# Reading a Nanobody Interface, One Edit at a Time

A tyrosine on a helix gives this site its character: it offers a flat ring for greasy contact and a hydroxyl for hydrogen bonding. Close by lie several arginines and an exposed strand with backbone to pair with. The target is a DUF5615 domain-containing protein from bacteria, and the binder is a nanobody, a single antibody domain that reaches its target mostly through three loops, CDR1 to CDR3.

All structures and outcomes here are computed, not measured, so whether any of these designs truly binds is unknown.

Target sequence: MKFLLDANVRHSVGTFLESEGYDVRFLAGTAEHGLSDSDALALATRESRILITNDKDFGQLIFRQKLPHKGVILFRLSEESRASYLGRLKSIVEMYNDRLVDHFVVVTDEHVRFR

Starting nanobody sequence: QVQLVESGGGLVQPGGSLRLSCAASGFPISDANASWVRQAPGEGFEWVSSISRGGKTSDGDSAKGRFTTSRDDAKNTLYLQMSNLQPEDTGVYYCATELRLSEDETLVSWGQGTQVTVSS

Residues are numbered sequentially along each chain, not by an antibody scheme. The tyrosine is the target's Y96, and the strand runs from H111 to F114. In the starting model, the binder's CDR3 lies along that strand: D104, T106 and V108 each form backbone-to-backbone hydrogen bonds with it. The binder's D104 and E105 also form salt bridges with the target's R99 and R113, and N33 in CDR1 hydrogen-bonds to S91. Each trial below edits the best design so far, called the parent sequence.

## Trial 1: S58N/L107Y/V108Y

What happens when two neighboring CDR3 residues both become tyrosine, while S58 in CDR2 becomes asparagine?

The calculation strongly disfavors the combination, and the parent sequence stays as it was. In the parent, L107 packs against the target's H111, V108 against R88 and E110, and S58 against K90. The variant's pose is too uncertain to show what replaces these contacts. Two bulky rings may be too large for the space the aliphatic side chains fill, but three edits came together and none can be blamed alone.

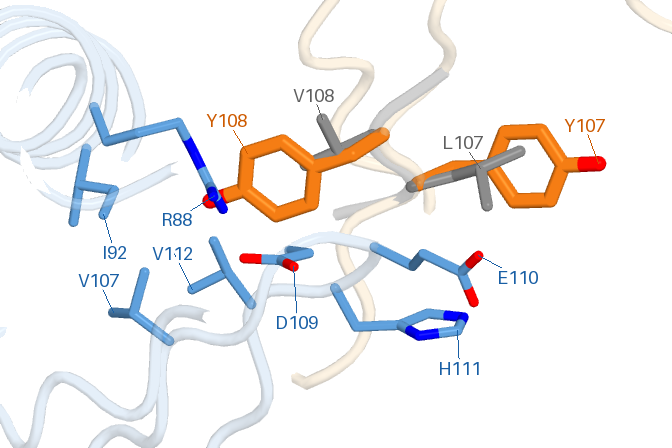
Close-up of V108Y and L107Y laid onto the earlier design's pose, near the target's R88, E110, H111 and V112, with old side chains in gray, new ones in orange and target residues in blue. Throughout, dashed lines are the polar contacts of just the one model drawn; a bond that most other predictions lack is treated as absent in the text.

## Trial 2: S58H/D104R/T106H

How does the design respond to an arginine at 104 and a histidine at 106, both in CDR3, along with a histidine at 58?

Computed binding goes down, and the edits are dropped. The parent's D104 forms a salt bridge with the target's R99, and T106 hydrogen-bonds to Y96 while packing on M95 and V112. D104R would set a positive charge near R99, which is also positive, so repulsion is a reasonable inference. The model gives no reliable new contacts, and the three effects can't be separated.

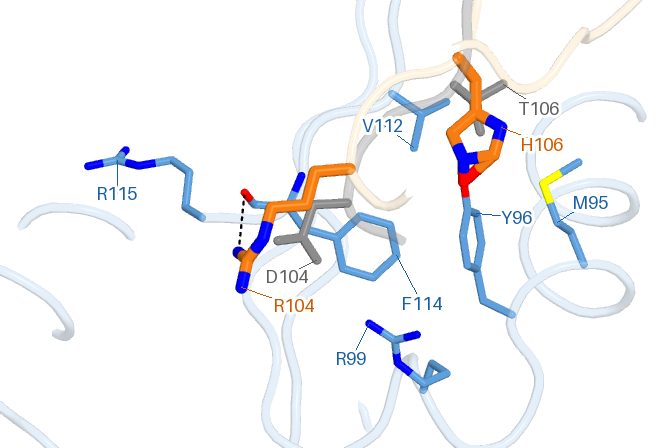
Close-up of T106H and D104R, with the target's M95, Y96, R99, V112 and F114.

## Trial 3: E105M

Can methionine, similar in length but uncharged, stand in for E105 in CDR3?

The calculation disfavors it, and E105 is kept. This glutamate forms a salt bridge with the target's R113, packs on R113 and H111, and uses its backbone to hydrogen-bond to Y96. Methionine can't form the salt bridge, which probably contributes to the drop. How it would sit instead is unclear from the model.

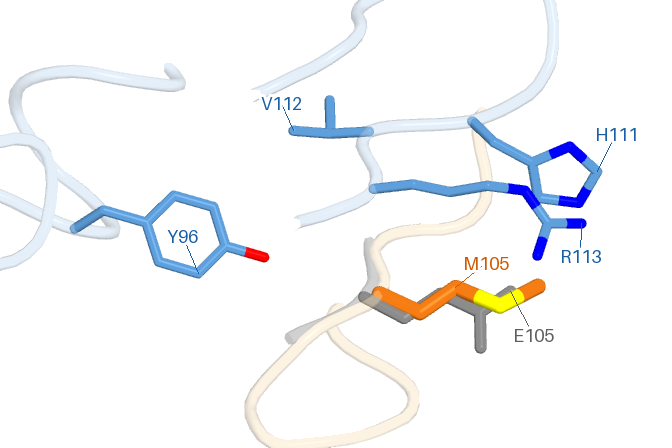
Close-up of E105M, with the target's Y96, H111, V112 and R113.

## Trial 4: R100L

What if R100, early in CDR3, trades its charge for leucine's plain hydrocarbon?

Computed binding goes down, so R100 remains. Its side chain hydrogen-bonds to the backbone of the target's M95 and packs on M95 and Y96, although it also sits near the like-charged R99. Leucine would relieve that repulsion but can't make the hydrogen bond, and the loss may outweigh the relief. The variant's own contacts can't be read with confidence.

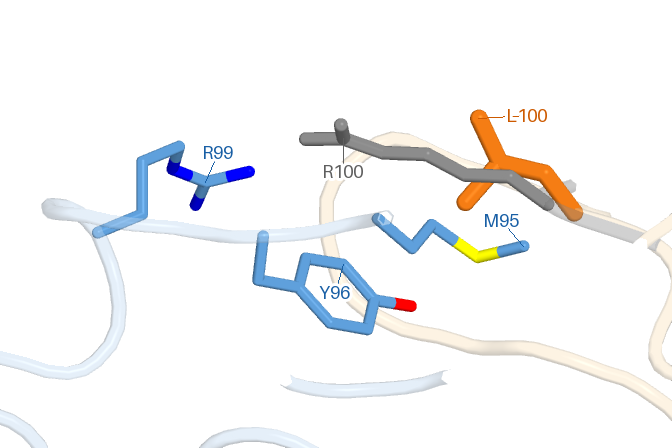
Close-up of R100L, with the target's M95, Y96 and R99.

## Trial 5: T106S

What does removing a single methyl group from T106, in the middle of CDR3, do?

The calculation strongly favors this edit, and S106 is carried forward into a new parent sequence. Serine keeps the hydrogen bonds to the target's Y96, the backbone pairing with V112 and the packing on V112, giving up only the packing on M95. Elsewhere, the binder's R53 and E98 now pack on M95 and S58 hydrogen-bonds to K90, while E98 loses its salt bridge with R88 and E105 its packing on H111. The smaller side chain may let the loop settle differently, but these mixed changes don't explain so large a gain.

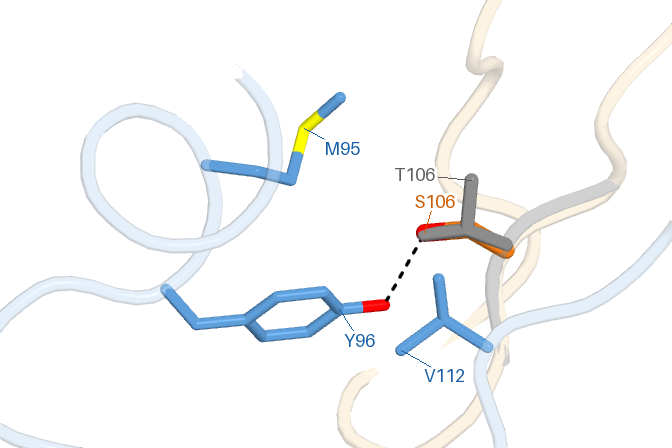
Close-up of T106S, with the target's M95, Y96 and V112.

## Trial 6: N33R

Would a long, positively charged side chain suit position 33 in CDR1, where the parent has asparagine?

The calculation strongly disfavors it, and N33 stays. In the current parent, N33 hydrogen-bonds to S91, to the backbone of S91 and to E94, and packs on M95, all on the target. Arginine could in principle attract the negative E94, but it is much larger than asparagine and may not fit the same place. No dependable pose emerges to test that idea.

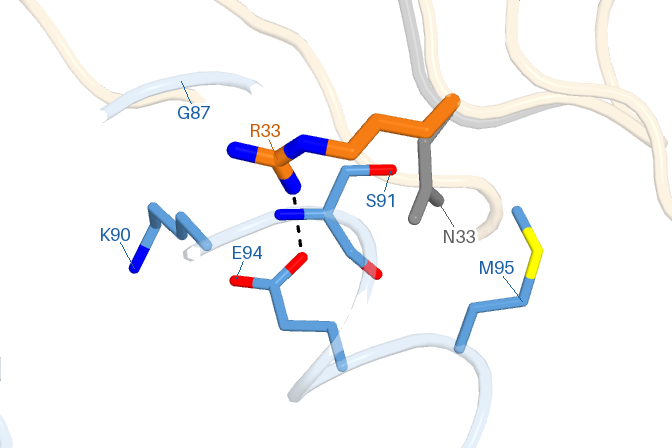
Close-up of N33R, with the target's G87, K90, S91, E94 and M95.

## Trial 7: N33D/S52R/V108A

What do an aspartate in CDR1, an arginine in CDR2 and an alanine in CDR3 do together?

Computed binding goes down, and none of the three is adopted. D33 keeps a hydrogen bond to the target's S91 but loses those to the backbone of S91 and to E94. R52 packs on E94 as S52 did, and A108 keeps all of V108's listed contacts. The binder's R53 loses its salt bridge with E94, though E98 regains one with R88. D33's negative charge near E94 is one possible source of strain, but this trial can't single it out.

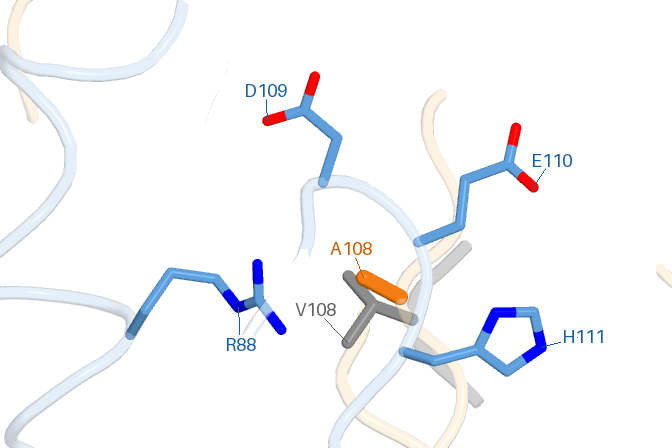
Close-up of V108A from the three-edit variant, with the target's R88, D109, E110 and H111.

## Trial 8: V108A

And if V108, near the end of CDR3, is the only residue shortened to alanine?

This edit alone is disfavored by the calculation, so V108 remains. Both residues pack on the target's R88 and E110, and both pair through the backbone with E110. Alanine is smaller and offers less greasy surface, which may weaken the packing even where the same neighbors are touched. Other shifts are mixed: E98 regains its salt bridge with R88, while N33 loses its hydrogen bond to E94 and F45 its backbone pairing with E80.

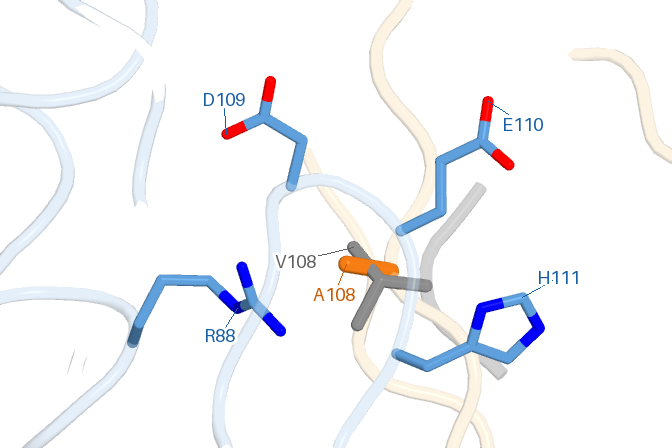
Close-up of V108A as a lone edit, with the target's R88, D109, E110 and H111.

## Trial 9: S52R/S106L/S109G

How does the design fare with arginine at 52 in CDR2, leucine at 106 and glycine at 109, the last two in CDR3?

Computed binding goes up, and R52, L106 and G109 all enter the new parent sequence. The nanobody shifts on the target. L106 gives up serine's hydrogen bonds to Y96 but packs on Y96, V112 and F114, and still pairs with V112 through the backbone. V2, in the framework, now contacts E110, and F45 packs on L86, while N33 loses its hydrogen bonds to S91 and E94. Neither R52 nor G109 makes a steady contact. Leucine's greasy surface may help beside Y96 and F114, but the gain belongs to the set of three until an edit is tested apart.

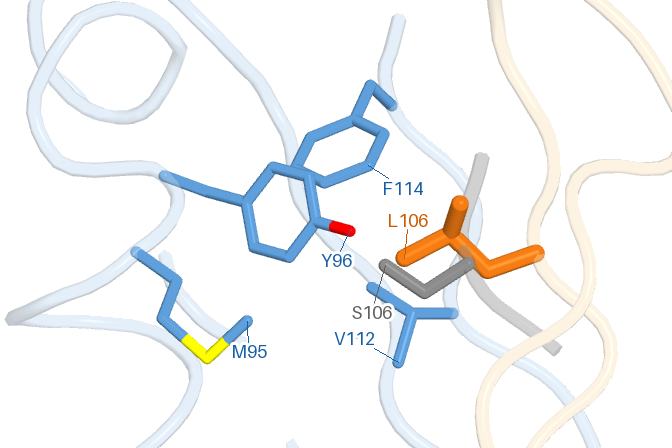
Close-up of S106L, with the target's M95, Y96, V112 and F114.

## Trial 10: L101R/L107I/V108I

What if both aliphatic residues at 107 and 108 become isoleucine, with an arginine added at 101, all within CDR3?

The calculation strongly disfavors the trio, and the parent sequence is unchanged. In the shifted parent pose, L107 packs on the target's E110 and H111. V108 packs on E110, H111 and V112 and pairs with E110 through the backbone, while L101 only grazes H111. The isoleucines stay greasy but have a different shape, and L101R adds a positive charge. The uncertain pose doesn't reveal which change matters.

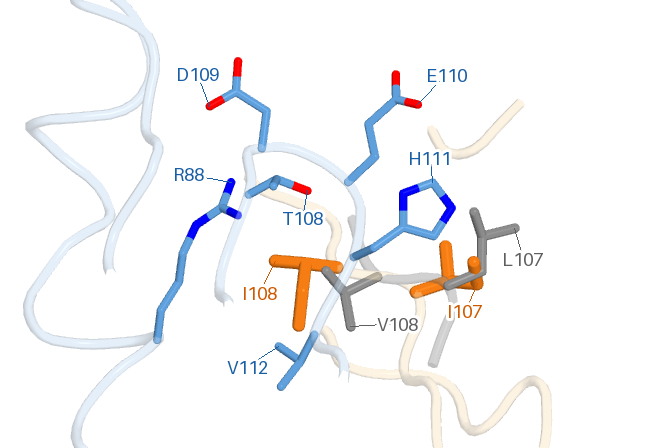
Close-up of V108I and L107I, with the target's R88, E110, H111 and V112.

## Trial 11: L101R/E103P/V108I

What if L107 is left alone this time, and E103 in CDR3 becomes proline alongside L101R and V108I?

Computed binding again goes down sharply, and all three edits are discarded. E103 hydrogen-bonds to the target's R99 through its backbone, and proline's rigid ring restricts the backbone, so that contact may suffer. L101R and V108I also appear in trial 10, which makes the pair suspect, yet neither has been tried alone.

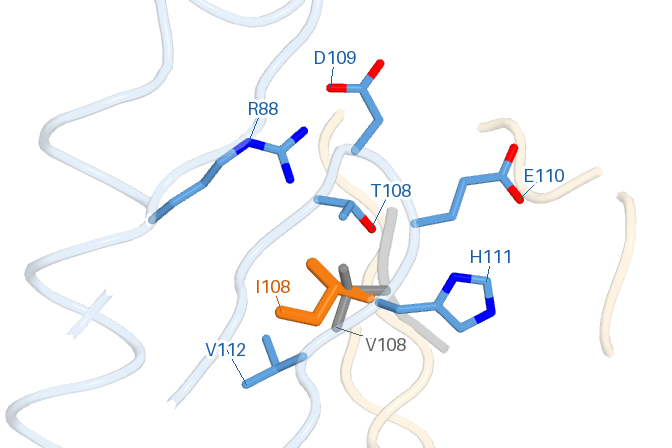
Close-up of V108I, with the target's R88, E110, H111 and V112.

## Trial 12: E103N/L106I/L107V

Do close relatives of leucine serve at 106 and 107, with asparagine at 103?

The calculation strongly disfavors this combination, and the leucines stay. L106 packs on the target's Y96, V112 and F114, and L107 on E110 and H111. Isoleucine and valine are also greasy, but they branch nearer the backbone, so shape may matter as well as greasiness. E103N changed at the same time, and the model shows no trustworthy replacement contacts.

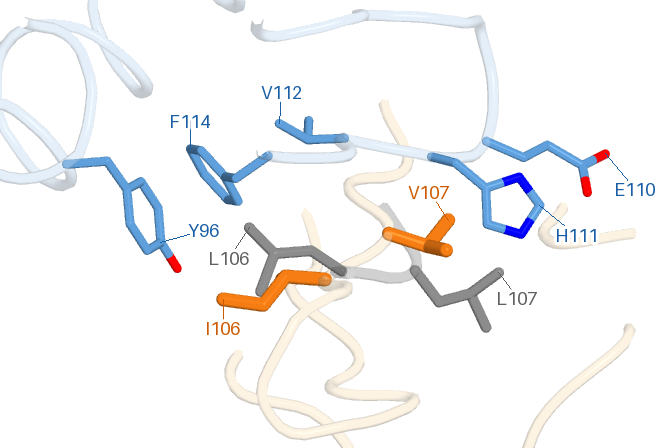
Close-up of L106I and L107V laid onto the earlier design's pose, with the target's Y96, E110, H111, V112 and F114.

## Trial 13: L107Y

What does tyrosine do at 107 when nothing else changes?

It is strongly disfavored by the calculation, and L107 is retained. Leucine packs on the target's E110 and H111 here. Tyrosine is larger and carries a hydroxyl, so it may not fit the space leucine occupies. This lone edit shows that L107Y is enough to lower the prediction in the current parent, though it can't settle how blame was shared in trial 1, which had a different parent.

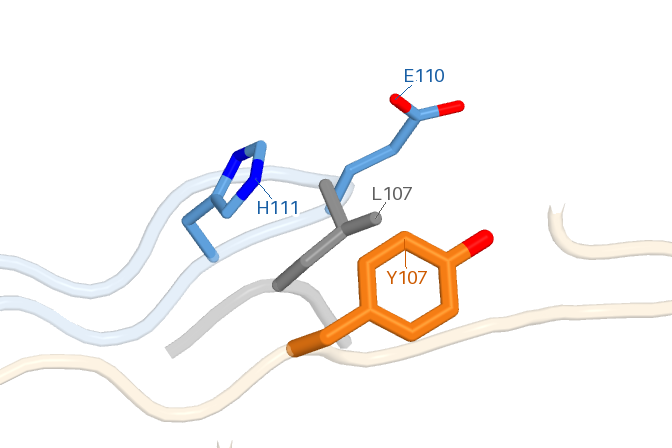
Close-up of L107Y, with the target's E110 and H111.

## Trial 14: L106S

What if 106 goes back to serine while R52 and G109 stay?

Computed binding goes down by a large margin, so L106 remains. Serine recovers a hydrogen bond to the target's Y96 and keeps the backbone pairing with V112, but the packing on Y96, V112 and F114 disappears. The likely reading is that one polar contact doesn't repay the lost greasy surface. This trial isolates position 106: with R52 and G109 in place, leucine is clearly preferred over serine.

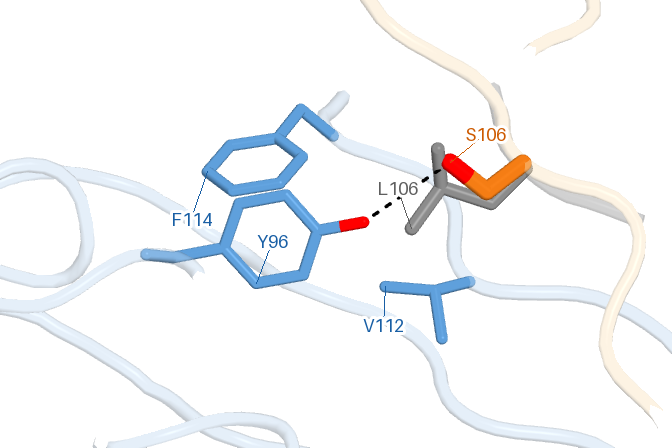
Close-up of L106S, with the target's Y96, V112 and F114.

## Trial 15: L106K

Could lysine, with its long hydrocarbon stem, replace L106?

The calculation strongly disfavors it, and leucine is kept. L106 lies against Y96, V112 and F114 of the target, a largely greasy setting. Lysine ends in a positive charge, which is probably costly to bury there. Its actual placement is unresolved.

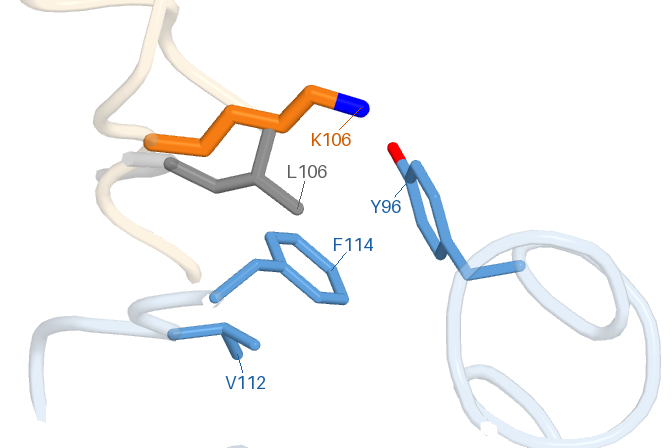
Close-up of L106K laid onto the earlier design's pose, with the target's Y96, V112 and F114.

## Trial 16: E98V/D104M/L106R

What follows when two acidic CDR3 residues turn greasy and L106 turns into arginine?

Computed binding drops heavily, and the parent sequence stands. E98 hydrogen-bonds to and packs on the target's Y96, and D104 forms a salt bridge with R99. Valine and methionine can't replace those polar contacts, and L106R puts a charge where leucine packs. Any of these could contribute, and the trial doesn't rank them.

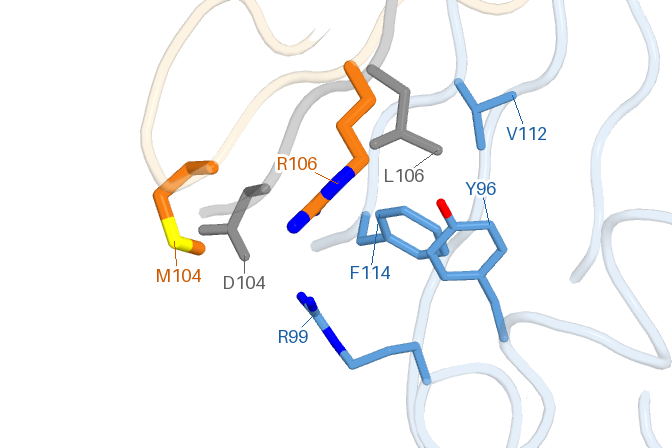
Close-up of L106R and D104M laid onto the earlier design's pose, with the target's Y96, R99, V112 and F114.

## Trial 17: E105Q

Does position 105 need glutamate's charge, or will glutamine, its neutral near-twin, do?

The calculation sees essentially no difference, and E105 stays in the parent sequence. Glutamine loses the salt bridge with the target's R113 but gains a hydrogen bond to H111, and it still packs on both residues. The new polar contact may offset the lost one.

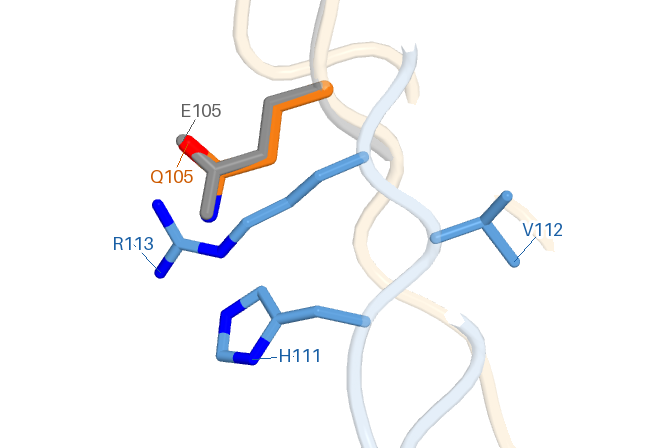
Close-up of E105Q, with the target's H111, V112 and R113.

## Trial 18: D104L/E105W/V108N

What if leucine, tryptophan and asparagine take over at 104, 105 and 108?

The calculation strongly disfavors the set, and all three edits are left behind. D104L removes the partner of the target's R99, E105W removes the partner of R113, and V108N puts a polar group where valine packs on E110, H111 and V112. Losing two salt bridges at once is a plausible cause, but the individual shares are unknown.

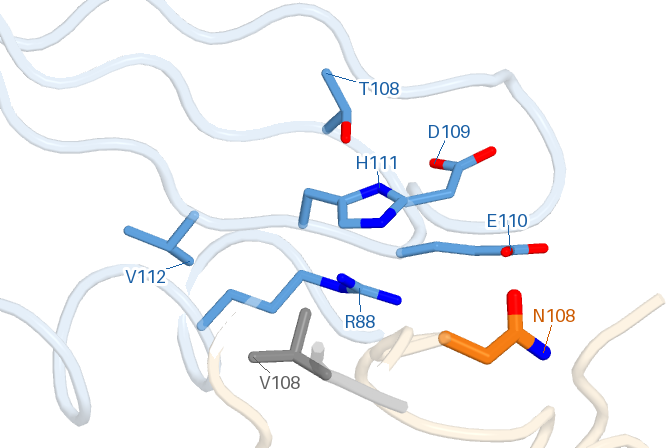
Close-up of V108N laid onto the earlier design's pose, with the target's R88, E110, H111 and V112.

## Trial 19: L106P

Can proline, greasy but rigid, take the place of L106?

Computed binding falls steeply, and L106 is kept. Leucine combines packing on Y96, V112 and F114 with backbone pairing to the target's V112. Proline is smaller and has one fewer backbone group for hydrogen bonding, so both contributions may weaken. The variant's pose is too unsure to confirm this.

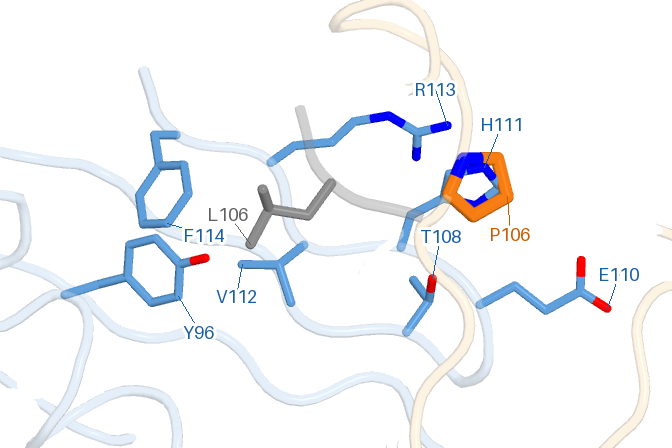
Close-up of L106P laid onto the earlier design's pose, with the target's Y96, H111, V112 and F114.

## The best design

The best-ranked design is the parent sequence set in trial 9. It differs from the start by S52R, T106L and S109G, and the calculation strongly favors it over the starting design.

Final nanobody sequence: QVQLVESGGGLVQPGGSLRLSCAASGFPISDANASWVRQAPGEGFEWVSSIRRGGKTSDGDSAKGRFTTSRDDAKNTLYLQMSNLQPEDTGVYYCATELRLSEDELLVGWGQGTQVTVSS

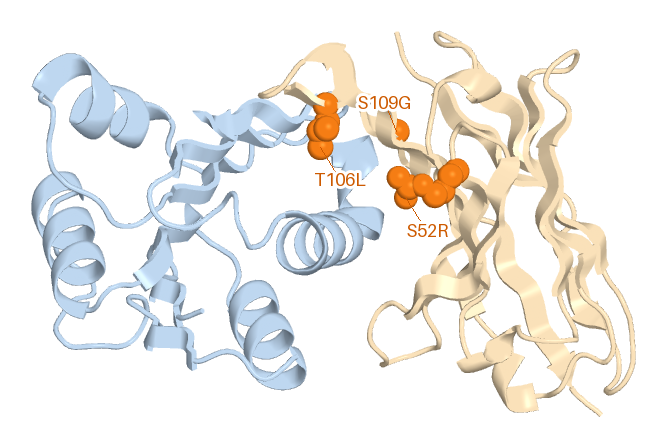
The whole final complex, with the target in pale blue, the binder in pale orange and the side chains that differ from the start as orange spheres.

## What this target wants from a binder

The predictions favor a CDR3 that lies along the target's strand from E110 to F114, pairing by backbone through D104, L106 and V108, with greasy and acidic side chains in the right places.

Position 106 teaches the most. In the final setting, leucine is preferred over serine, lysine and proline, each tested alone, which suits a place beside Y96, V112 and F114. Context matters, though: in the starting pose, serine beat threonine. At 107, leucine is favored and tyrosine is best avoided; isoleucine and valine fared badly only in company. At 108, valine beat alanine in an earlier parent, while tyrosine, isoleucine and asparagine were tried only in groups.

The target's arginines appear to call for acidic or polar partners. At 105, glutamate and glutamine are predicted to do equally well, whereas methionine was disfavored in the starting design, so polarity seems to count for more than charge. At 104, aspartate faces R99; arginine, methionine and leucine all appeared in losing sets, which supports keeping the acid without proving it. E98, which hydrogen-bonds to Y96, is worth keeping on similar, weaker grounds.

Some lessons belong to earlier poses. N33 and R100 resisted replacement there, but neither keeps its old hydrogen bonds in the final model. R52 and G109 make no steady contact, and their separate value is untested. The predictions therefore favor preserving the greasy run at 106 to 108 and the acids at 104 and 105, and avoiding charge at 106 or extra bulk at 107.